Student: How does an antibody grip a surface that mixes greasy side chains, exposed backbone and charges of both signs? That is the problem at this largely helical site on MPN domain-containing protein.

The target is: MVQMKQEFIEEMVAHAKADLPNECCGILAGPDGKVMKVYRMSNVEASPFRFVMDPGELVQIDTEAGENGWELLAIYHSHTRSEAYPSDTDVRIAGGTAGLWPDVRYVLVSLMDMDDPSVRIFDITNDVVTEEPLEVV

The starting Fv is: VH: EVQLVESGAEVKKPGSSVKVSCKASGGSFSLQFVSWVRQAPGQGLEWMGRILPALGKTRYAQKFQGRVTITADESTSTAYMELSSLRSEDTAVYYCARDQFVFLPNYFEYWGQGTTVTVSS VL: QSALTQPASVSGSLGQSVTISCTGTSSDVGRLGDVSWYQQHPGKAPNLMIYDDKPHSGVSNRFSGSKSGNTASLTISGLQAEDEADYYCSSYAGDSLWVFGGGTKLTVL

Folding the sequences together gives this model.
């Protein structure tokens, strides 16, 4: 279960807005399911329709998190014009990352309504999408 | 320019193990997956597994789980595939190939020349 | 059993076109961006020809890929003698696993 302060939700939303018209992506990390840091990442696809994380940044983030005693808790990305729900492409990406980080969750930020952004969190295991409660602390 | 050079052919007895090496030159060894693919005589290509060298993280096809171990040495830019408890049906050419880290589409851009492993009594 | 089905063989005459199919066993396999094509001559390593319907660097534009539903197709136009080879598709198979199709032998008549 992933728990975070409201400021981290606000940071993900700010990142999503800053990267428009492209999808943004990044990592949430911390100990024992508690988010301690948002890592903004480059979307190497630079696309409004999907994201691709930079491999070097991802390895650096994983290494830094480990040095702090933290785990990678979630991968987040934005949808620029659709709801905060994983697409078929997102499920395939999750299948790939699950081979490296099997316990990671997936956070979606939707900017479909710019005045009321939506943030939802999912488990994606064996291509099965299960929504979880986003616990704000 | 990226090149992958594999170790030489091996003849092994049933029940033994083989370890094939794959030395990379050019490009970024640590940040791209190295996959292993085999081909038995007259048969198609069979993906065995992969490693991400920078993290040492692996994934294996279910058929090989428990018998295959894939490792990497970043200091020598060399990946290894070890297959244990060899049987005659493990006779094949073993290829290493580089694939993309978490990118879509996923593809095997560079291939080693192949290592022939023969398992016979 | 392979998750990707290819015909065992196809043939075509010099200068003609041929198409090789690669069909997933479920609606999820071979979806957008996941299929790549490899050419293998006897005694040689496979060689990447097509990814995501685009020819790989240095590959002739006689080779093209397309996709409809869960079927990907490799089309080779203007057949030449050196096109005679085995052709494999590859795709993501879920759960960080990858698969190859069974292979198609192309004979140039």
């Amino acid at each position: 279960m992933v728990q975070m302060k409201q400021e981290f939700i606000e940071e993900m939303v700010a990142h999503a807005k800053a990267d428009l018209p492209n999808e943004c992506c990044g990592i949430l990390a911390g100990p024992d399911g508690k988010v301690m840091k948002v890592y903004r990442m480059s979307n190497v696809e630079a696309s409004p329709f999907r994201f691709v994380m930079d491999p070097g940044e991802l390895v650096q983030i994983d290494t830094e998190a480990g040095e702090n005693g933290w785990e990678l808790l979630a991968i987040y990305h934005s949808h620029t014009r659709s709801e905060a729900y994983p697409s078929d492409t997102d499920v395939r990406i999750a299948g790939g990352t699950a081979g490296l980080w099997p316990d990671v969750r997936y956070v979606l930020v939707s900017l479909m309504d710019m005045d009321d952004p939506s943030v939802r969190i999912f488990d994606i295991t064996n291509d099965v999408v299960t929504e979880e409660p986003l616990e704000v602390v | 320019e990226v090149q992958l050079v594999e170790s030489g052919a091996e003849v092994k007895k049933p029940g033994s193990s083989v370890k094939v090496s794959c030395k990379a030159s050019g490009g970024s060894f640590s940040l791209q997956f190295v996959s292993w693919v085999r081909q038995a005589p007259g048969q198609g290509l069979e993906w065995m597994g992969r490693i991400l060298p920078a993290l040492g993280k692996t994934r294996y096809a279910q058929k090989f789980q428990g018998r295959v171990t894939i490792t990497a040495d970043e200091s020598t830019s060399t990946a290894y595939m070890e297959l244990s408890s060899l049987r005659s049906e493990d006779t094949a050419v073993y290829y290493c190939a580089r694939d993309q880290f978490v990118f879509l589409p996923n593809y095997f851009e560079y291939w080693g020349q192949g290592t022939t492993v023969t398992v016979s009594s | 059993q392979s998750a990707l089905t290819q015909p065992a063989s196809v043939s075509g005459s010099l200068g003609q076109s041929v198409t090789i199919s690669c069909t997933g066993t479920s609606s999820d396999v071979g979806r957008l961006g996941d299929v790549s094509w490899y050419q293998q001559h006897p005694g040689k390593a496979p060689n990447l020809m097509i990814y995501d319907d685009k020819p790989h660097s240095g590959v002739s534009n006689r080779f093209s890929g397309s996709k409809s539903g869960n079927t990907a197709s490799l089309t080779i136009s203007g057949l030449q003698a050196e096109d005679e080879a085995d052709y494999y598709c590859s795709s993501y198979a879920g759960d960080s696993l990858w698969v190859f199709g069974g292979g198609t032998k192309l004979t140039v008549l």

Tutor: The structures and binding outcomes are all computed, and none is measured. HC and LC mark the antibody's heavy and light chain residues, numbered sequentially along each chain. Unprefixed residues belong to the target.

Student: HC K57 lies against L100 and W101 and hydrogen-bonds to the L100 backbone, while LC D28 sits near the like-charged D127. Does HC K57V with LC D28Q weaken binding?

Tutor: Yes, it is predicted to, so the starting design remains our template. No reliable pose emerges, but losing lysine's reach and hydrogen bond may outweigh any relief from repulsion.

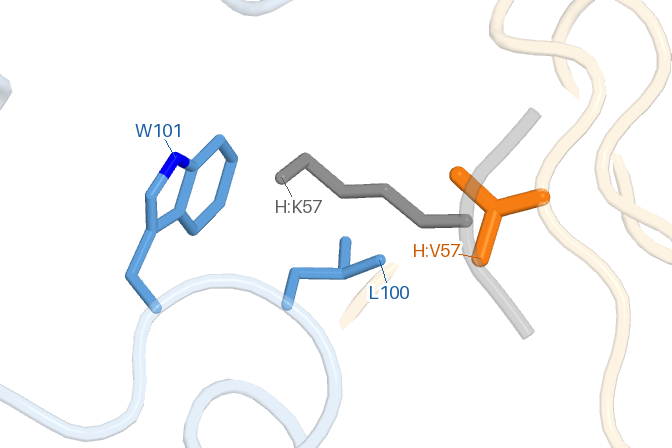
HC K57V beside L100 and W101, with the old side chain gray, the new one orange and target residues blue. The close-ups each come from a single predicted structure, whose polar contacts are dashed; some don't hold up in repeat predictions, and the text doesn't count them.

Student: Would HC K57R, HC P105F and LC D34Y tighten or loosen the grip? The lysine holds L100 and W101, the proline has no steady contact, and the aspartate forms a salt bridge with R92.

Tutor: Tighten it, in the model, and this mutant becomes the template. HC R57 keeps the backbone hydrogen bond and adds a salt bridge to D62. HC F105 rests against R50, and LC Y34 against R92. Aromatic rings suit arginine's flat face, though any of these changes could explain the gain.

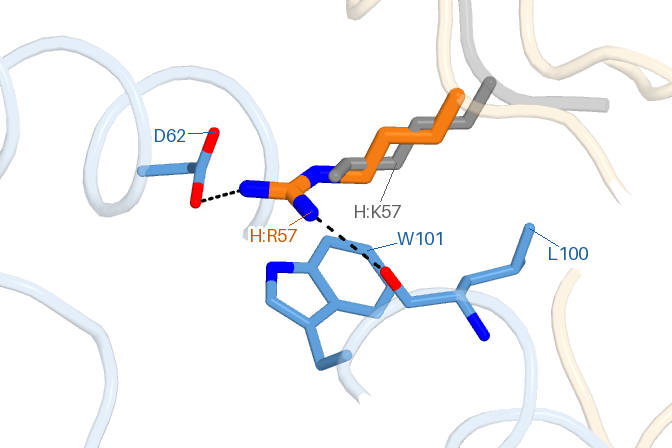
HC K57R with D62, L100 and W101.

Student: In this template, HC L31 covers P55, G56 and V59, and LC R31 pairs with D88. Should I expect HC L31K with LC R31S to boost binding?

Tutor: No, expect a steep decline. The lysine keeps only V59, and the serine loses the salt bridge. Both losses probably matter.

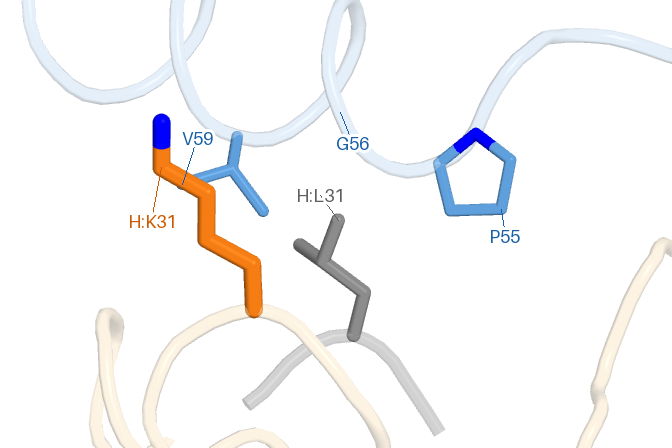
HC L31K with P55, G56 and V59.

Student: HC F103 nestles among M53, L58, I93, G96, T97 and L100, while LC G33 grazes R92. After HC F103M and LC G33D, does binding go down?

Tutor: Yes, predicted binding falls sharply. LC D33 gains a salt bridge to R92, but methionine retains only M53, I93 and T97. The charge pair apparently cannot replace the ring's broad packing.

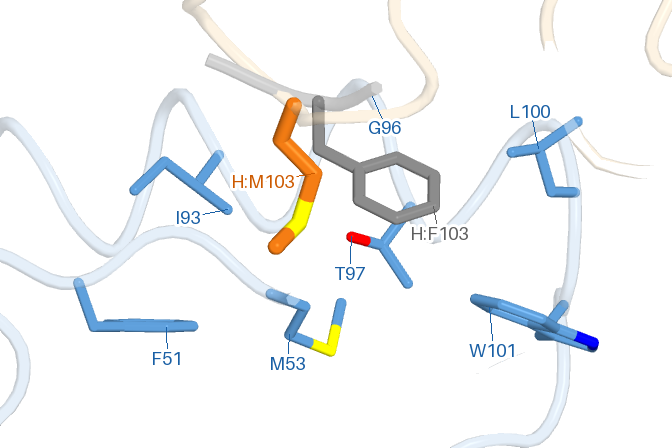
HC F103M with M53, I93, G96, T97 and L100.

Student: LC S27 brushes D127, and LC S91 has no steady target contact. Does LC S27N with LC S91K weaken binding?

Tutor: Yes, severely, according to the prediction. There is no dependable pose, and the old contacts do not explain the drop.

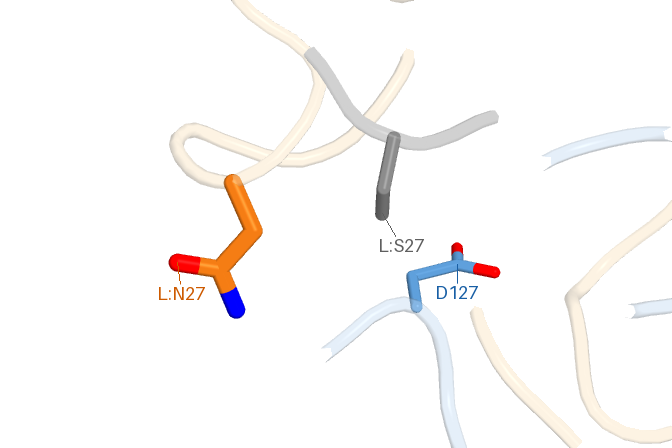
LC S27N near D127, overlaid on the template's pose.

Student: HC L104 touches R50, T89 and I93. LC L32 touches D88, V91 and D127, and its backbone bonds to R92. LC S96 hydrogen-bonds to the G96 backbone. Would HC L104N, LC L32K and LC S96Y tighten or loosen the grip?

Tutor: The modelled grip loosens greatly, leaving the pose uncertain. Making both leucines polar may sacrifice packing, and tyrosine may not fit where serine does.

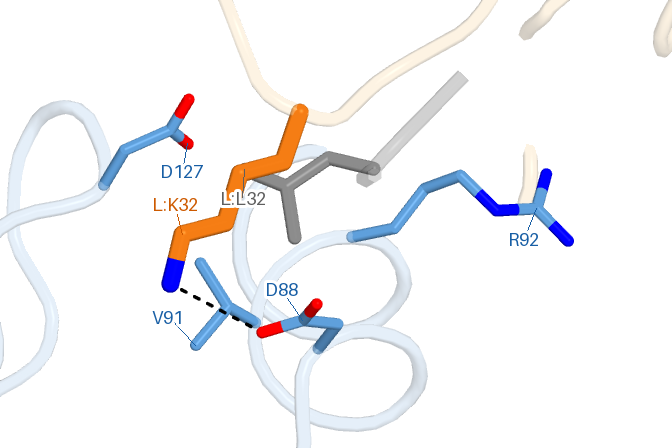
LC L32K with D88, V91, R92 and D127.

Student: HC F33 meets L100, HC A54 meets V59, and HC R59 just reaches G99. Should I expect a boost from HC F33Y, HC A54R and HC R59Y?

Tutor: No, expect a large decline. Without a trustworthy pose, I can only suspect that the added hydroxyl or bulky charge suits this greasy patch poorly.

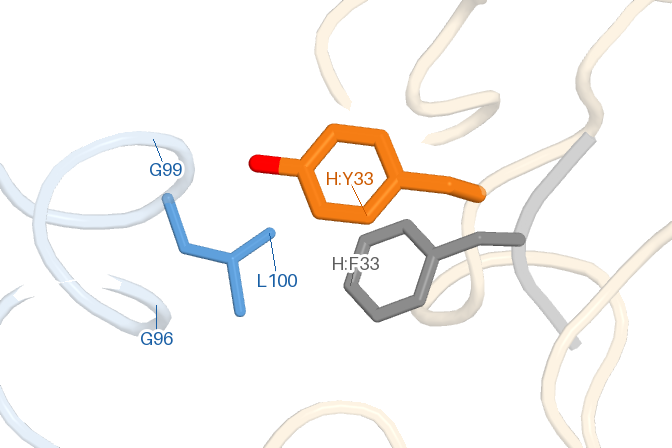
HC F33Y with G96, G99 and L100.

Student: HC F33K replaces that ring on L100, and LC L32I reshapes the leucine on D88, V91 and D127. Does binding go down with both?

Tutor: Yes, far down in the prediction, with no settled pose. Charge beside L100 is a plausible cause, but isoleucine's different branching could also hurt.

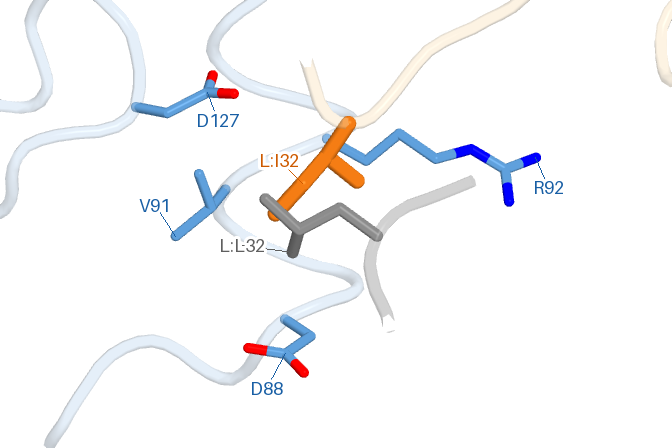
LC L32I with D88, V91, R92 and D127.

Student: Does HC L31G with LC S91G weaken binding? The leucine covers P55, G56 and V59, while the serine has no regular target partner.

Tutor: Yes, computed binding is much weaker, and the pose is unresolved. Glycine removes the leucine's packing surface and may make either loop floppier.

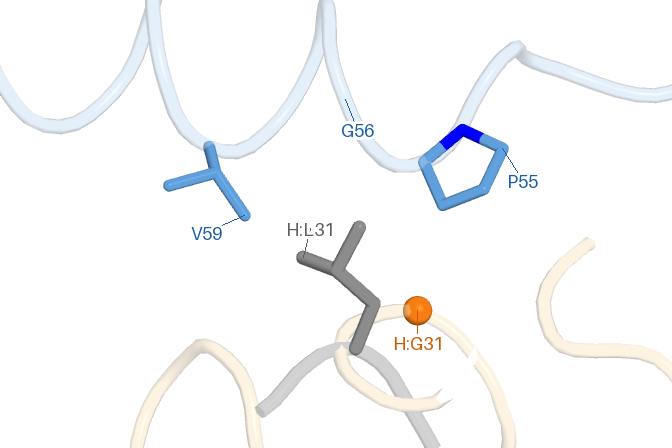
HC L31G with P55, G56 and V59.

Student: LC Y34 leans on R92, LC S91 holds nothing on the target, and LC S96 bonds to G96. Would LC Y34Q, LC S91Q and LC S96N tighten or loosen the grip?

Tutor: Loosen it considerably, the model suggests. The asparagine reaches A98 and bonds to the G99 backbone, but neither glutamine finds a steady contact. Losing the ring on R92, along with LC R31's bridge to D88, may be the cost.

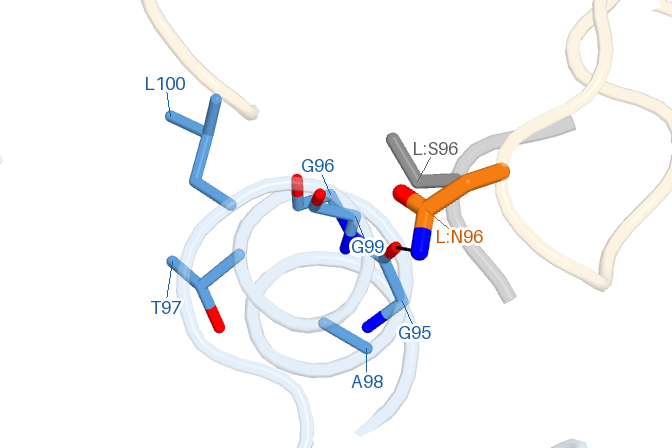
LC S96N beside the target stretch from G95 to L100.

Student: HC R50 skims L100, HC V102 has no steady contact, and LC L32 sits on D88, V91 and D127. Should HC R50S, HC V102M and LC L32N boost binding?

Tutor: No, expect a major loss. The pose is unreliable, though a shorter, polar replacement for LC L32 plausibly packs less well against V91.

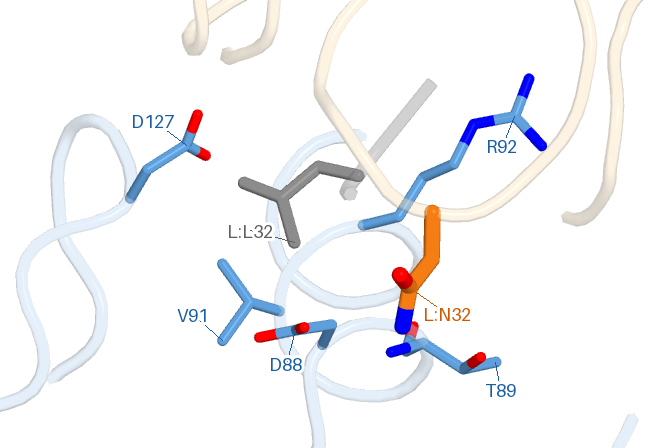
LC L32N with D88, V91, R92 and D127.

Student: HC L31 covers P55, G56 and V59, and HC R59 grazes G99. After HC L31N and HC R59E, does binding drop?

Tutor: Yes, a large drop is predicted. Glutamate settles against G99, but asparagine hardly reaches the leucine's partners, and some LC contacts fade. Again, that patch seems to prefer a nonpolar side chain.

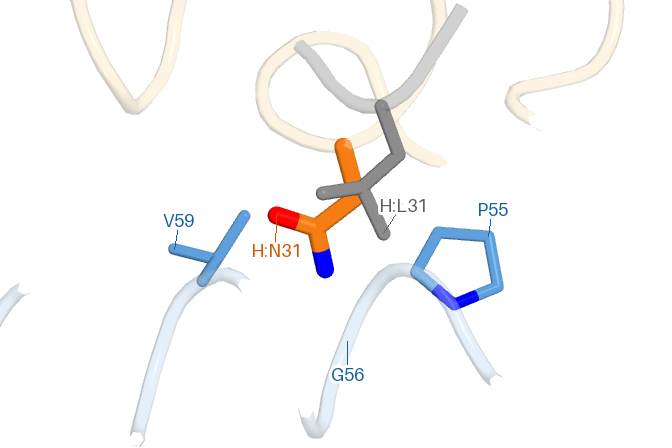
HC L31N with P55, G56 and V59.

Student: HC L55 contacts V59, D62 and W101, while HC R57 bonds to D62 and the L100 backbone. Does HC L55F with HC R57L weaken binding?

Tutor: Yes, modelled binding suffers badly, and no clear pose emerges. Leucine's side chain can form neither of arginine's bonds, and phenylalanine may crowd the site.

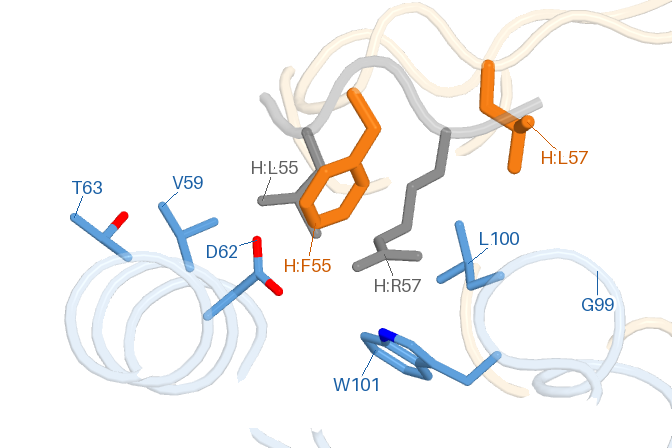
HC L55F and HC R57L with V59, D62, L100 and W101.

Student: LC Y92 lies against R92 and G95, and LC A93 makes no steady contact. Would LC Y92L with LC A93T tighten or loosen the grip?

Tutor: Tighten it, by prediction, so both changes enter the template. Leucine only grazes R92 and threonine has no steady partner, but LC S96 now bonds to the backbones of G95 and G99 as well as G96. The benefit may come from the loop reseating.

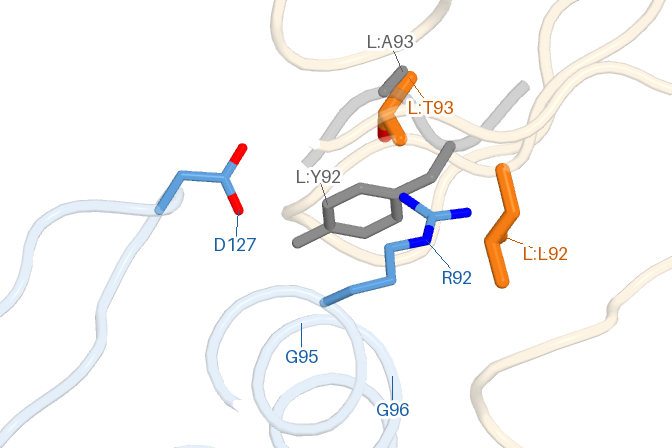
LC Y92L and LC A93T with R92, G95, G96 and D127.

Student: HC L52 now touches L100, and HC A54 touches V59. Should I expect HC L52F with HC A54G to boost binding?

Tutor: Yes, a boost is predicted, and this mutant becomes the template. The ring only brushes P55, V59 and L100, and glycine hardly meets V59. However, HC L55 gains L100 and HC R57 gains W101, so the effect may be indirect.

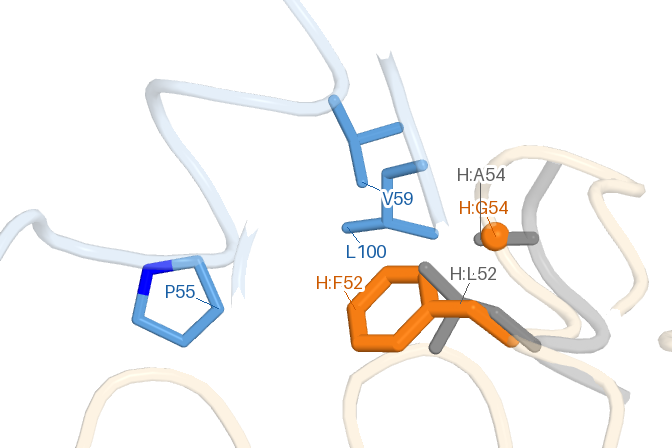
HC L52F and HC A54G with P55, V59 and L100.

Student: HC L31 now rests on P55 and G56, with HC G54 just reaching V59. Does binding go down after HC L31D and HC G54Q?

Tutor: Yes, steeply in the model. Glutamine meets V59, but aspartate has no steady contact, and neighboring packing is rearranged. Uncovering P55 and G56 probably contributes.

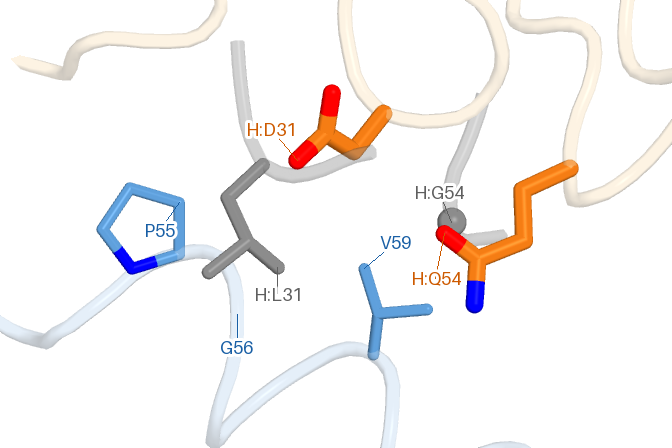
HC L31D and HC G54Q with P55, G56 and V59.

Student: HC F101 presses on P55 and L58, and LC S96 bonds to the glycine backbones. Does HC F101W with LC S96L weaken binding?

Tutor: Yes, predicted binding is far weaker. Tryptophan keeps both partners and adds L100, while leucine touches G95 and A98. Losing serine's hydrogen bonds is the likelier cause, though the changes are not separated.

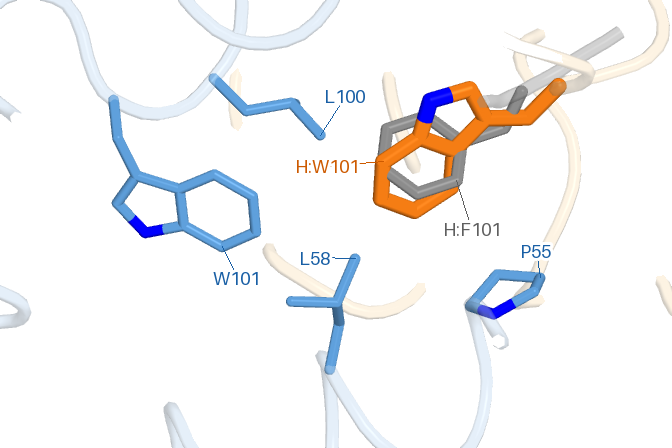
HC F101W with P55, L58, L100 and W101.

Student: Which design comes out best overall?

Tutor: The one carrying HC L52F, HC A54G, HC K57R, HC P105F, LC D34Y, LC Y92L and LC A93T. It is predicted to bind far better than the start, with a confidently modelled interface.

Its sequence is: VH: EVQLVESGAEVKKPGSSVKVSCKASGGSFSLQFVSWVRQAPGQGLEWMGRIFPGLGRTRYAQKFQGRVTITADESTSTAYMELSSLRSEDTAVYYCARDQFVFLFNYFEYWGQGTTVTVSS VL: QSALTQPASVSGSLGQSVTISCTGTSSDVGRLGYVSWYQQHPGKAPNLMIYDDKPHSGVSNRFSGSKSGNTASLTISGLQAEDEADYYCSSLTGDSLWVFGGGTKLTVL

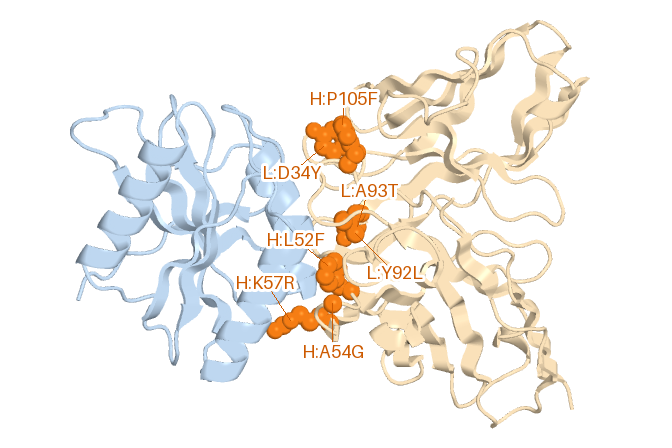
The final complex, with the target pale blue, the binder pale orange and side chains that differ from the start as orange spheres.

Student: What does this target want from a binder?

Tutor: The predictions favor nonpolar cover over P55, L58, V59, L100 and W101, supplied by HC L31, HC F33, HC L55 and HC F101. Further packing comes from HC V102 on V52, HC L104 on R50 and R92, LC L32 on V91, and the LC Y34 ring on R92. They also favor specific polar anchors: arginines at HC 57 and LC 31 for D62 and D88, and small hydroxyl side chains at LC 27 for D127 and LC 96 for the exposed glycine backbones.

They argue against making the contact leucines polar or tiny, removing those arginines, enlarging LC S96, or giving up the rings at HC 33 and HC 103, although the latter has no steady contact in the final model. Every mutant combines changes, so each single-position preference remains an inference.